Engineer: The target is the putative lumazine-binding protein from Bordetella trematum, with this sequence: MNAHTQDFSDICDVLQHYFDGLYHGDLTRLAQVFHPQAVYATAVPHEPLILHMEAYFEIVKNRCSPAFKNEARIDEVLSIERVGPVTALAKVRCAIADKRFVDLLSLIRAGGRWQIMAKVFHYELEGGTVA

The starting antibody Fv, numbered sequentially along its heavy (H:) and light (L:) chains, is: VH: EVQLQESGPSLVKPSQTLSLTCSVTGDSISWFGWSWIRKFPGNKLEYMGYILGESITDYHPSLKSRISITRDTSKNQYYLQLNSVTTEDTATYYCASVSGEVWGAGTTVTVSS VL: DIVLTQSPATLSVTPGDSVSLSCRASQSVTNNLHWYQQKSHESPRLLIKYTSTRVSGIPSRFSGSGSGTDFTLSINSVETEDFGMYFCQQTYGNKHTFGGGTKLEIK

Analyst: Every structure and outcome here is a model's prediction of the interface, and none is a laboratory measurement.

Engineer: What does H:Ser55→Asp do in CDR-H2?

Analyst: It is predicted to be severely damaging. The serine hydrogen-bonds to the target's Glu54 through both side chain and backbone, and with aspartate the model finds no reliable binding arrangement. A likely reason is that a hydrogen-bond donor gives way to a negative charge right beside another negative charge.

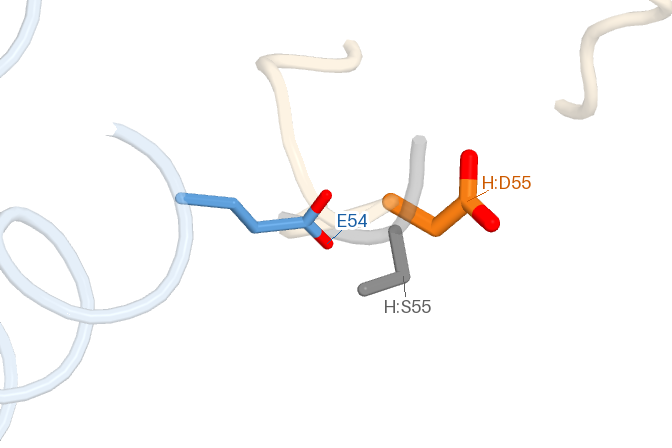
H:Ser55→Asp is overlaid on the starting pose near target Glu54, with the old side chain gray, the new one orange and the target blue. Throughout, dashed lines are the polar contacts of just the one model drawn; the description keeps to bonds found in a majority of the models.

Engineer: What about H:Phe32→Val in CDR-H1?

Analyst: That scores far below the starting design. Phenylalanine lies against the target's Ala31, Pro36, Met53 and Phe57, a largely nonpolar patch, whereas the valine variant cannot be placed with confidence. Valine is also hydrophobic, but is probably too short to span that surface.

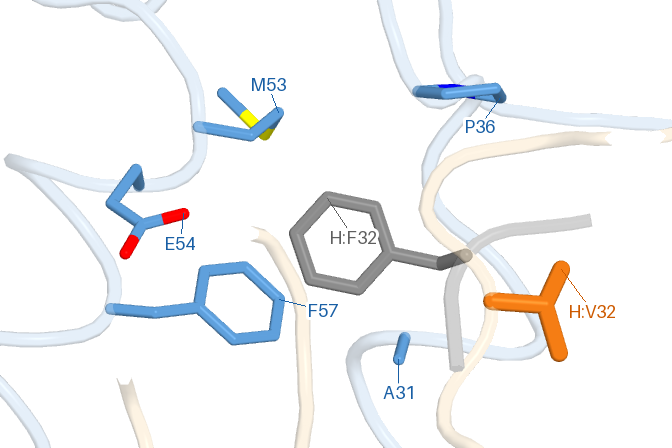
H:Phe32→Val is shown with target Ala31, Pro36, Met53, Glu54 and Phe57.

Engineer: How does H:Ser99→Arg + L:Gly93→Glu fare, with one replacement in each CDR3?

Analyst: The pair is predicted to be strongly deleterious. H:Ser99 rests against target Gln32 and L:Gly93 grazes target Asp26, but the variant has no dependable pose. Arginine may crowd the interface, or glutamate may be repelled by Asp26; this step cannot separate the two.

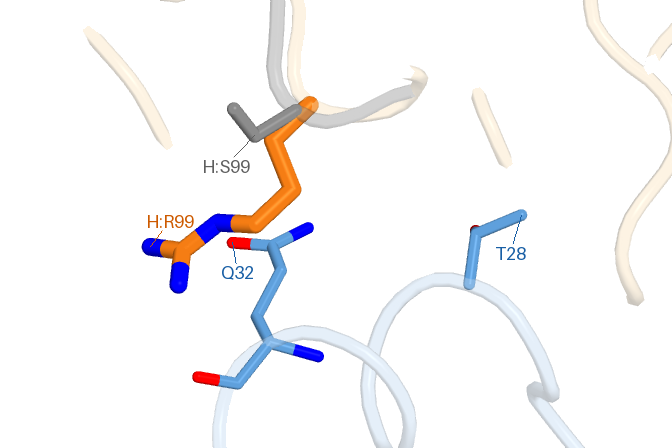
H:Ser99→Arg is overlaid on the starting pose beside target Thr28 and Gln32.

Engineer: And L:His96→Gln in CDR-L3?

Analyst: The prediction is heavily damaging. Histidine both hydrogen-bonds to target Thr28 and sits against it, and with glutamine the docking becomes uncertain. Glutamine can form hydrogen bonds too, so the shape and rigidity of the ring may matter here.

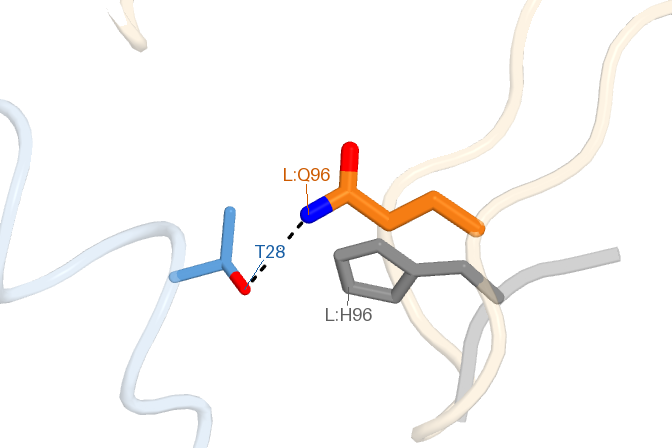
L:His96→Gln is shown next to target Thr28.

Engineer: What happens with L:Asn32→Gln in CDR-L1 + L:Thr91→Tyr in CDR-L3?

Analyst: Together they score far below the running best, which is still the starting design. L:Asn32 hydrogen-bonds to target Arg29, and L:Thr91 only brushes target Asp26. Both replacements add bulk, which might explain why no convincing complex emerges, but neither can be singled out.

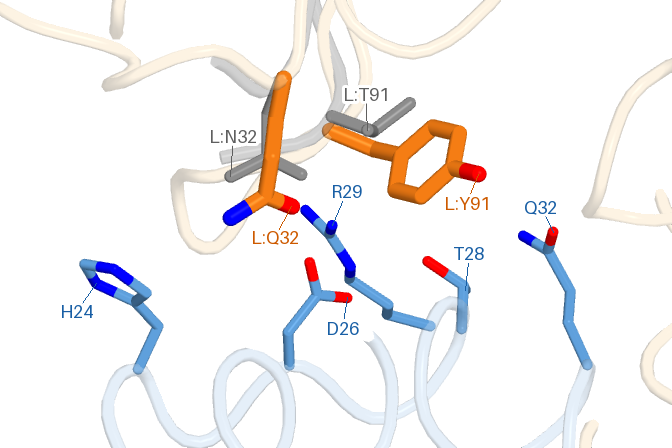
L:Asn32→Gln + L:Thr91→Tyr is overlaid on the starting pose with target His24, Asp26, Thr28, Arg29 and Gln32.

Engineer: What does L:Tyr50→Asp do in CDR-L2?

Analyst: It is predicted to be roughly neutral, so the running best stays as it is. Tyrosine leans on the target's His17 and Arg29 and hydrogen-bonds to its Gln32. Aspartate instead makes a hydrogen bond to His17 and a salt bridge with Arg29. The new polar interactions seem to make up for what the tyrosine supplied.

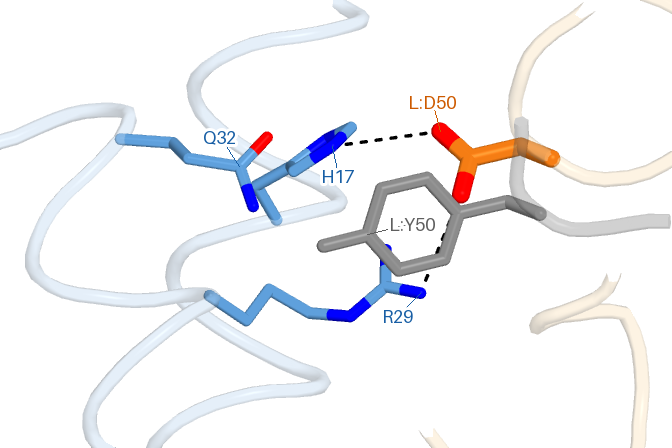
L:Tyr50→Asp is shown with target His17, Arg29 and Gln32.

Engineer: And L:Asn31→Asp in CDR-L1?

Analyst: This one is predicted to be advantageous, and it becomes the running best. Asparagine hardly reaches target Arg29, while the similarly sized aspartate forms a salt bridge with it. The gain plausibly comes from adding a complementary charge at a position that was contributing little, even though the target's Asp20 lies close by with a like charge.

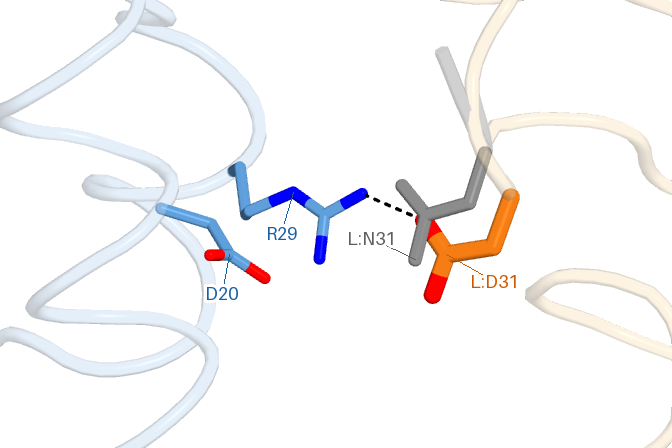
L:Asn31→Asp is shown with target Asp20 and Arg29.

Engineer: With L:Asp31 carried forward, how does H:Phe32→Asn + L:Tyr50→Met compare?

Analyst: It scores far below the running best, and the model cannot settle on a pose. The replacements remove the ring covering target Ala31, Pro36, Met53 and Phe57, along with the tyrosine that meets His17, Arg29 and Gln32. The earlier valine result makes H:Phe32 a reasonable suspect, though methionine's share is unknown.

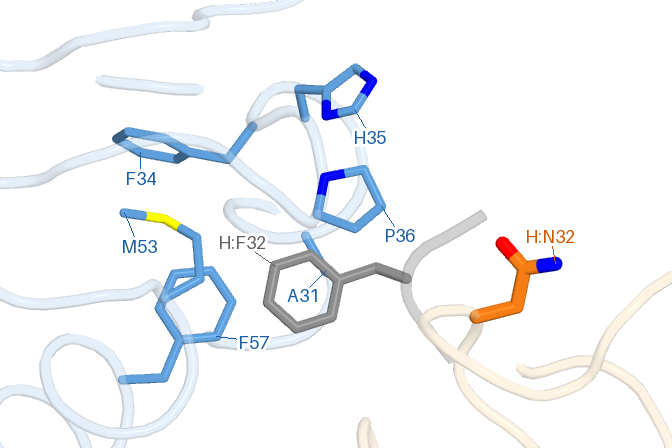
H:Phe32→Asn is shown among target Ala31, Phe34, His35, Pro36, Met53 and Phe57.

Engineer: What about H:Gly53→Asp in CDR-H2?

Analyst: It is predicted to be highly deleterious. Glycine makes only glancing contact with target Glu54, yet with aspartate no trustworthy placement remains. As at H:Ser55, an acid near that glutamate may be repelled. The loop might also need glycine's small size or backbone freedom.

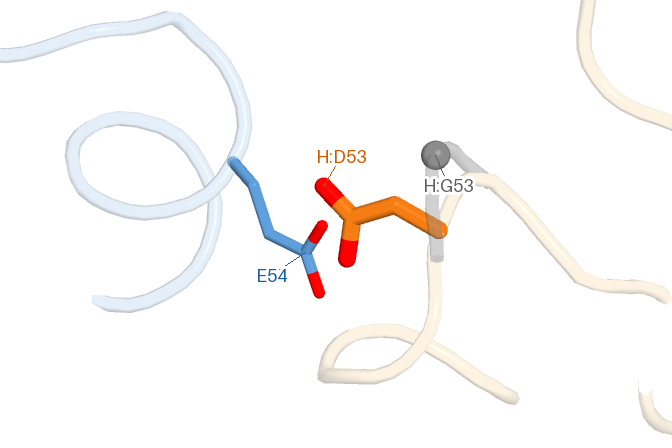
H:Gly53→Asp is overlaid on the earlier design's pose beside target Glu54.

Engineer: How does H:Ile56→Asn in CDR-H2 + L:His96→Tyr come out?

Analyst: Far below the running best. H:Ile56 nestles against the target's Glu54, Phe57 and Glu58, and L:His96 against its Thr28; the variant's position on the target is uncertain. Asparagine gives up nonpolar surface, and tyrosine may be too large for the histidine's place. Either or both could be responsible.

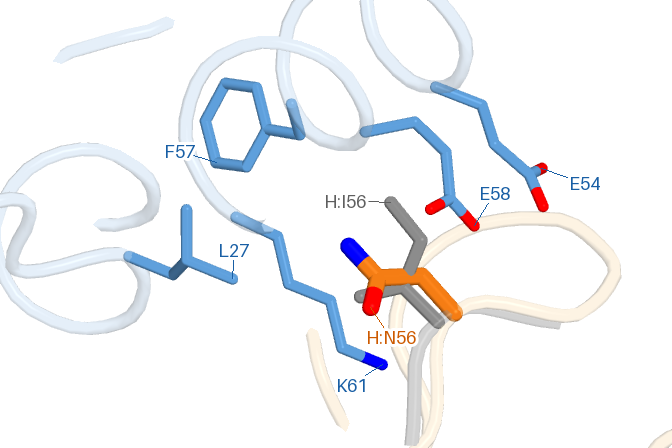
H:Ile56→Asn is overlaid on the earlier design's pose with target Leu27, Glu54, Phe57, Glu58 and Lys61.

Engineer: What does H:Ile29→Ser + H:Trp31→Ile do in CDR-H1?

Analyst: The pair is predicted to be beneficial and becomes the new running best. H:Ile29 lies against target Gln37, whereas serine just skims His35 and Pro36. H:Trp31 lightly touches target Pro36 and Arg113, and isoleucine keeps only the touch on Pro36. Elsewhere, H:Ser30 loses its hydrogen bond to target Arg113, and L:Asn32 gains one to target Asp26.

These contacts do not clearly explain the gain. Smaller side chains may let the antibody seat a little differently, but the credit belongs to the pair as a whole.

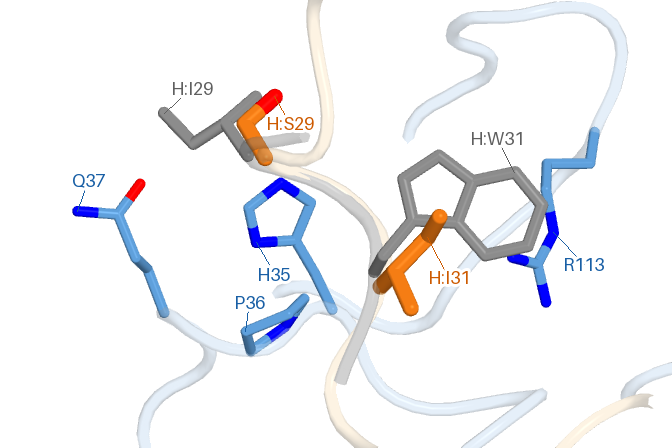
H:Ile29→Ser + H:Trp31→Ile is shown with target His35, Pro36, Gln37 and Arg113.

Engineer: Keeping those two as well, what about H:Ser99→Gly + L:Asp31→Leu?

Analyst: That is predicted to be damaging. Glycine retains only a faint contact with target Gln32, and leucine has no consistent contact with the target, so the salt bridge to Arg29 is gone. L:Tyr50 also loses its hydrogen bond to Gln32. Removing the like charge near target Asp20 is not enough to compensate. This fits the earlier benefit of L:Asp31, although the glycine may share the cost.

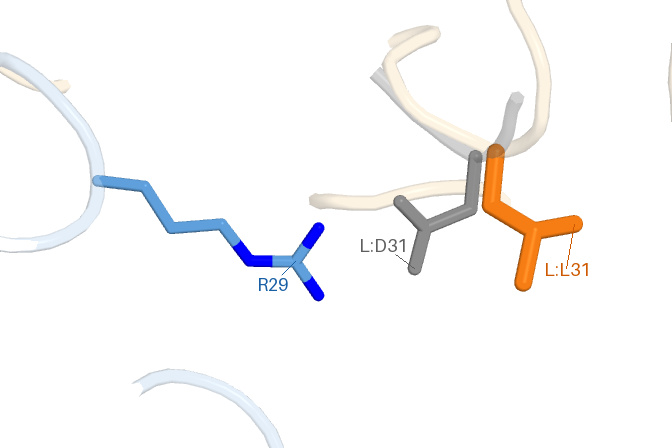
L:Asp31→Leu is shown near target Arg29.

Engineer: And H:Leu52→Gly in CDR-H2?

Analyst: It scores far below the running best. Leucine fits against the target's Leu27, Ala31 and Phe57, and without its side chain the model loses confidence in the complex. Glycine presumably leaves that hydrophobic surface unfilled.

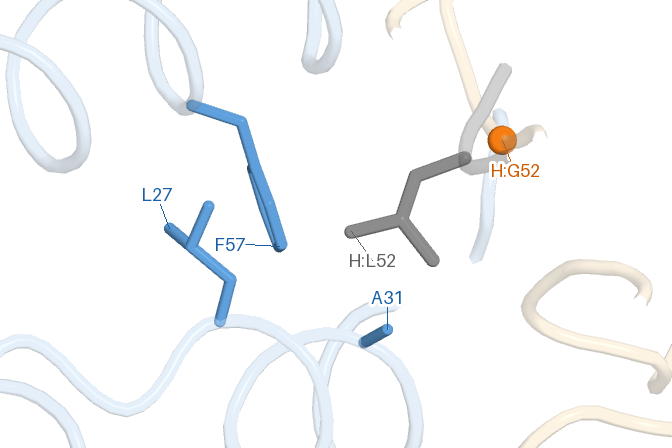
H:Leu52→Gly is overlaid on the earlier design's pose with target Leu27, Ala31 and Phe57.

Engineer: What is the effect of L:Asn32→Leu?

Analyst: The predicted effect is deleterious. In the running best, this asparagine hydrogen-bonds to both Asp26 and Arg29 of the target. Leucine merely rests against Arg29, and H:Leu52 loses its contact with target Ala31 as well. An amide can donate to an acid and accept from an arginine, which a nonpolar side chain of similar size cannot do.

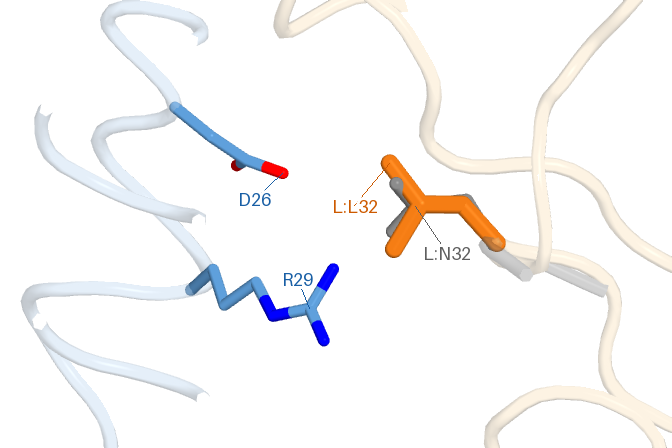
L:Asn32→Leu is shown with target Asp26 and Arg29.

Engineer: How about H:Leu52→Lys?

Analyst: Lysine is predicted to be severely damaging. Leucine's fit against target Leu27, Ala31 and Phe57 gives way to an unreliable pose. Burying a charge on that nonpolar patch is probably costly. Taken with the glycine result, this suggests that the position needs both bulk and hydrophobic character.

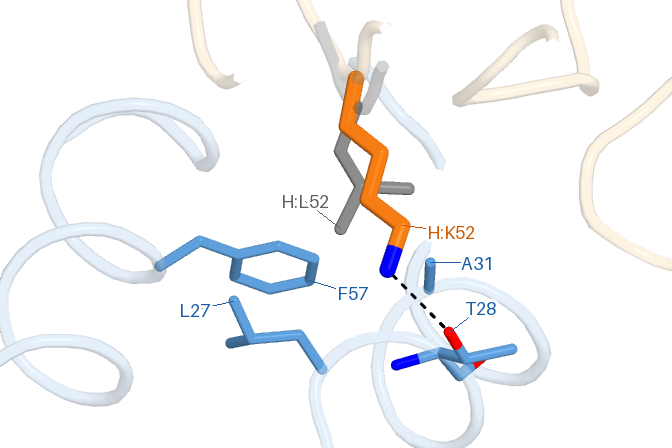
H:Leu52→Lys is shown among target Leu27, Thr28, Ala31 and Phe57.

Engineer: What happens with H:Ile31→Asn + L:Tyr50→Val?

Analyst: The combination scores far below the running best. Asparagine keeps the light contact with target Pro36 and adds one with Arg113. Valine still meets target Arg29, but loses tyrosine's contact with His17 and its hydrogen bond to Gln32. H:Ser30 regains a backbone hydrogen bond to target Arg113, while H:Val98 comes away from target Thr28 and L:Asn32 loses its bond to Asp26.

Unlike the tolerated aspartate, valine offers no polar interactions in exchange for the ring. That may be part of the cost, though its effect is not isolated.

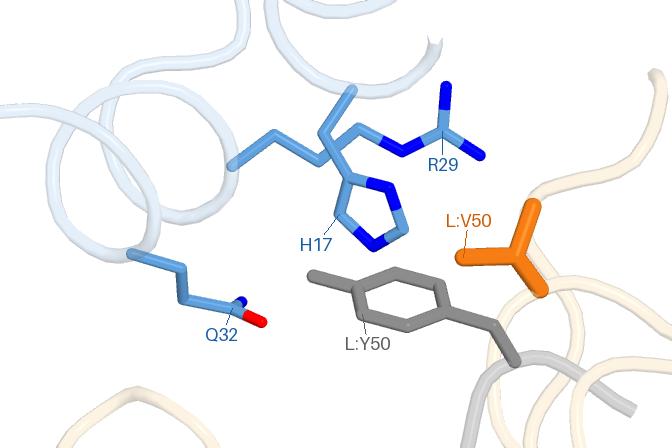
L:Tyr50→Val is shown with target His17, Arg29 and Gln32.

Engineer: Which design is best overall?

Analyst: The one carrying L:Asn31→Asp + H:Ile29→Ser + H:Trp31→Ile. It scores far above the start, and its predicted interface is confident.

Its sequence is: VH: EVQLQESGPSLVKPSQTLSLTCSVTGDSSSIFGWSWIRKFPGNKLEYMGYILGESITDYHPSLKSRISITRDTSKNQYYLQLNSVTTEDTATYYCASVSGEVWGAGTTVTVSS VL: DIVLTQSPATLSVTPGDSVSLSCRASQSVTDNLHWYQQKSHESPRLLIKYTSTRVSGIPSRFSGSGSGTDFTLSINSVETEDFGMYFCQQTYGNKHTFGGGTKLEIK

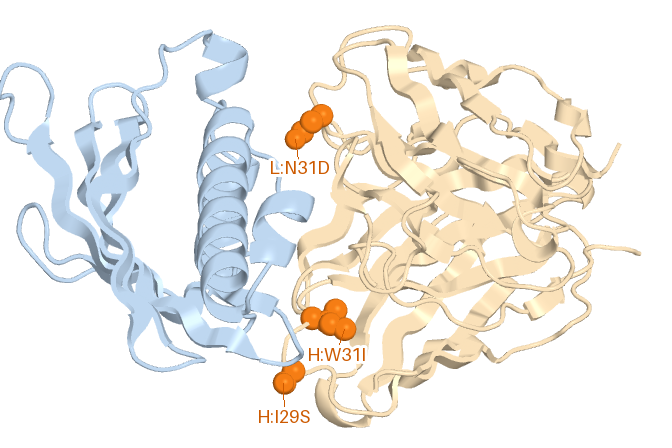
The whole final complex is shown with the target pale blue, the binder pale orange and the side chains that differ from the start as orange spheres.

Engineer: So what does this target want from a binder?

Analyst: The predictions favor substantial hydrophobic side chains over the target's Leu27, Ala31, Pro36, Met53 and Phe57. Here that means an aromatic ring at H:Phe32 and a branched aliphatic chain at H:Leu52, with H:Ile56 alongside. Near target Glu54, they favor the small, uncharged H:Gly53 and the hydrogen-bonding H:Ser55. Target Thr28 is met by H:Tyr50, H:Val98 and L:His96, where glutamine is a poor substitute.

Around target Arg29, they favor polar partners: an acid at L:Asp31, a short amide at L:Asn32 that also reaches Asp26, and either tyrosine or aspartate at light-chain position 50. At the CDR-H1 edge, the smaller H:Ser29 and H:Ile31 are preferred as a pair.

The predictions argue against acids beside target Glu54, against shrinking or charging the side chains on the hydrophobic patch, and against trading the polar contacts around Arg29 for purely nonpolar ones.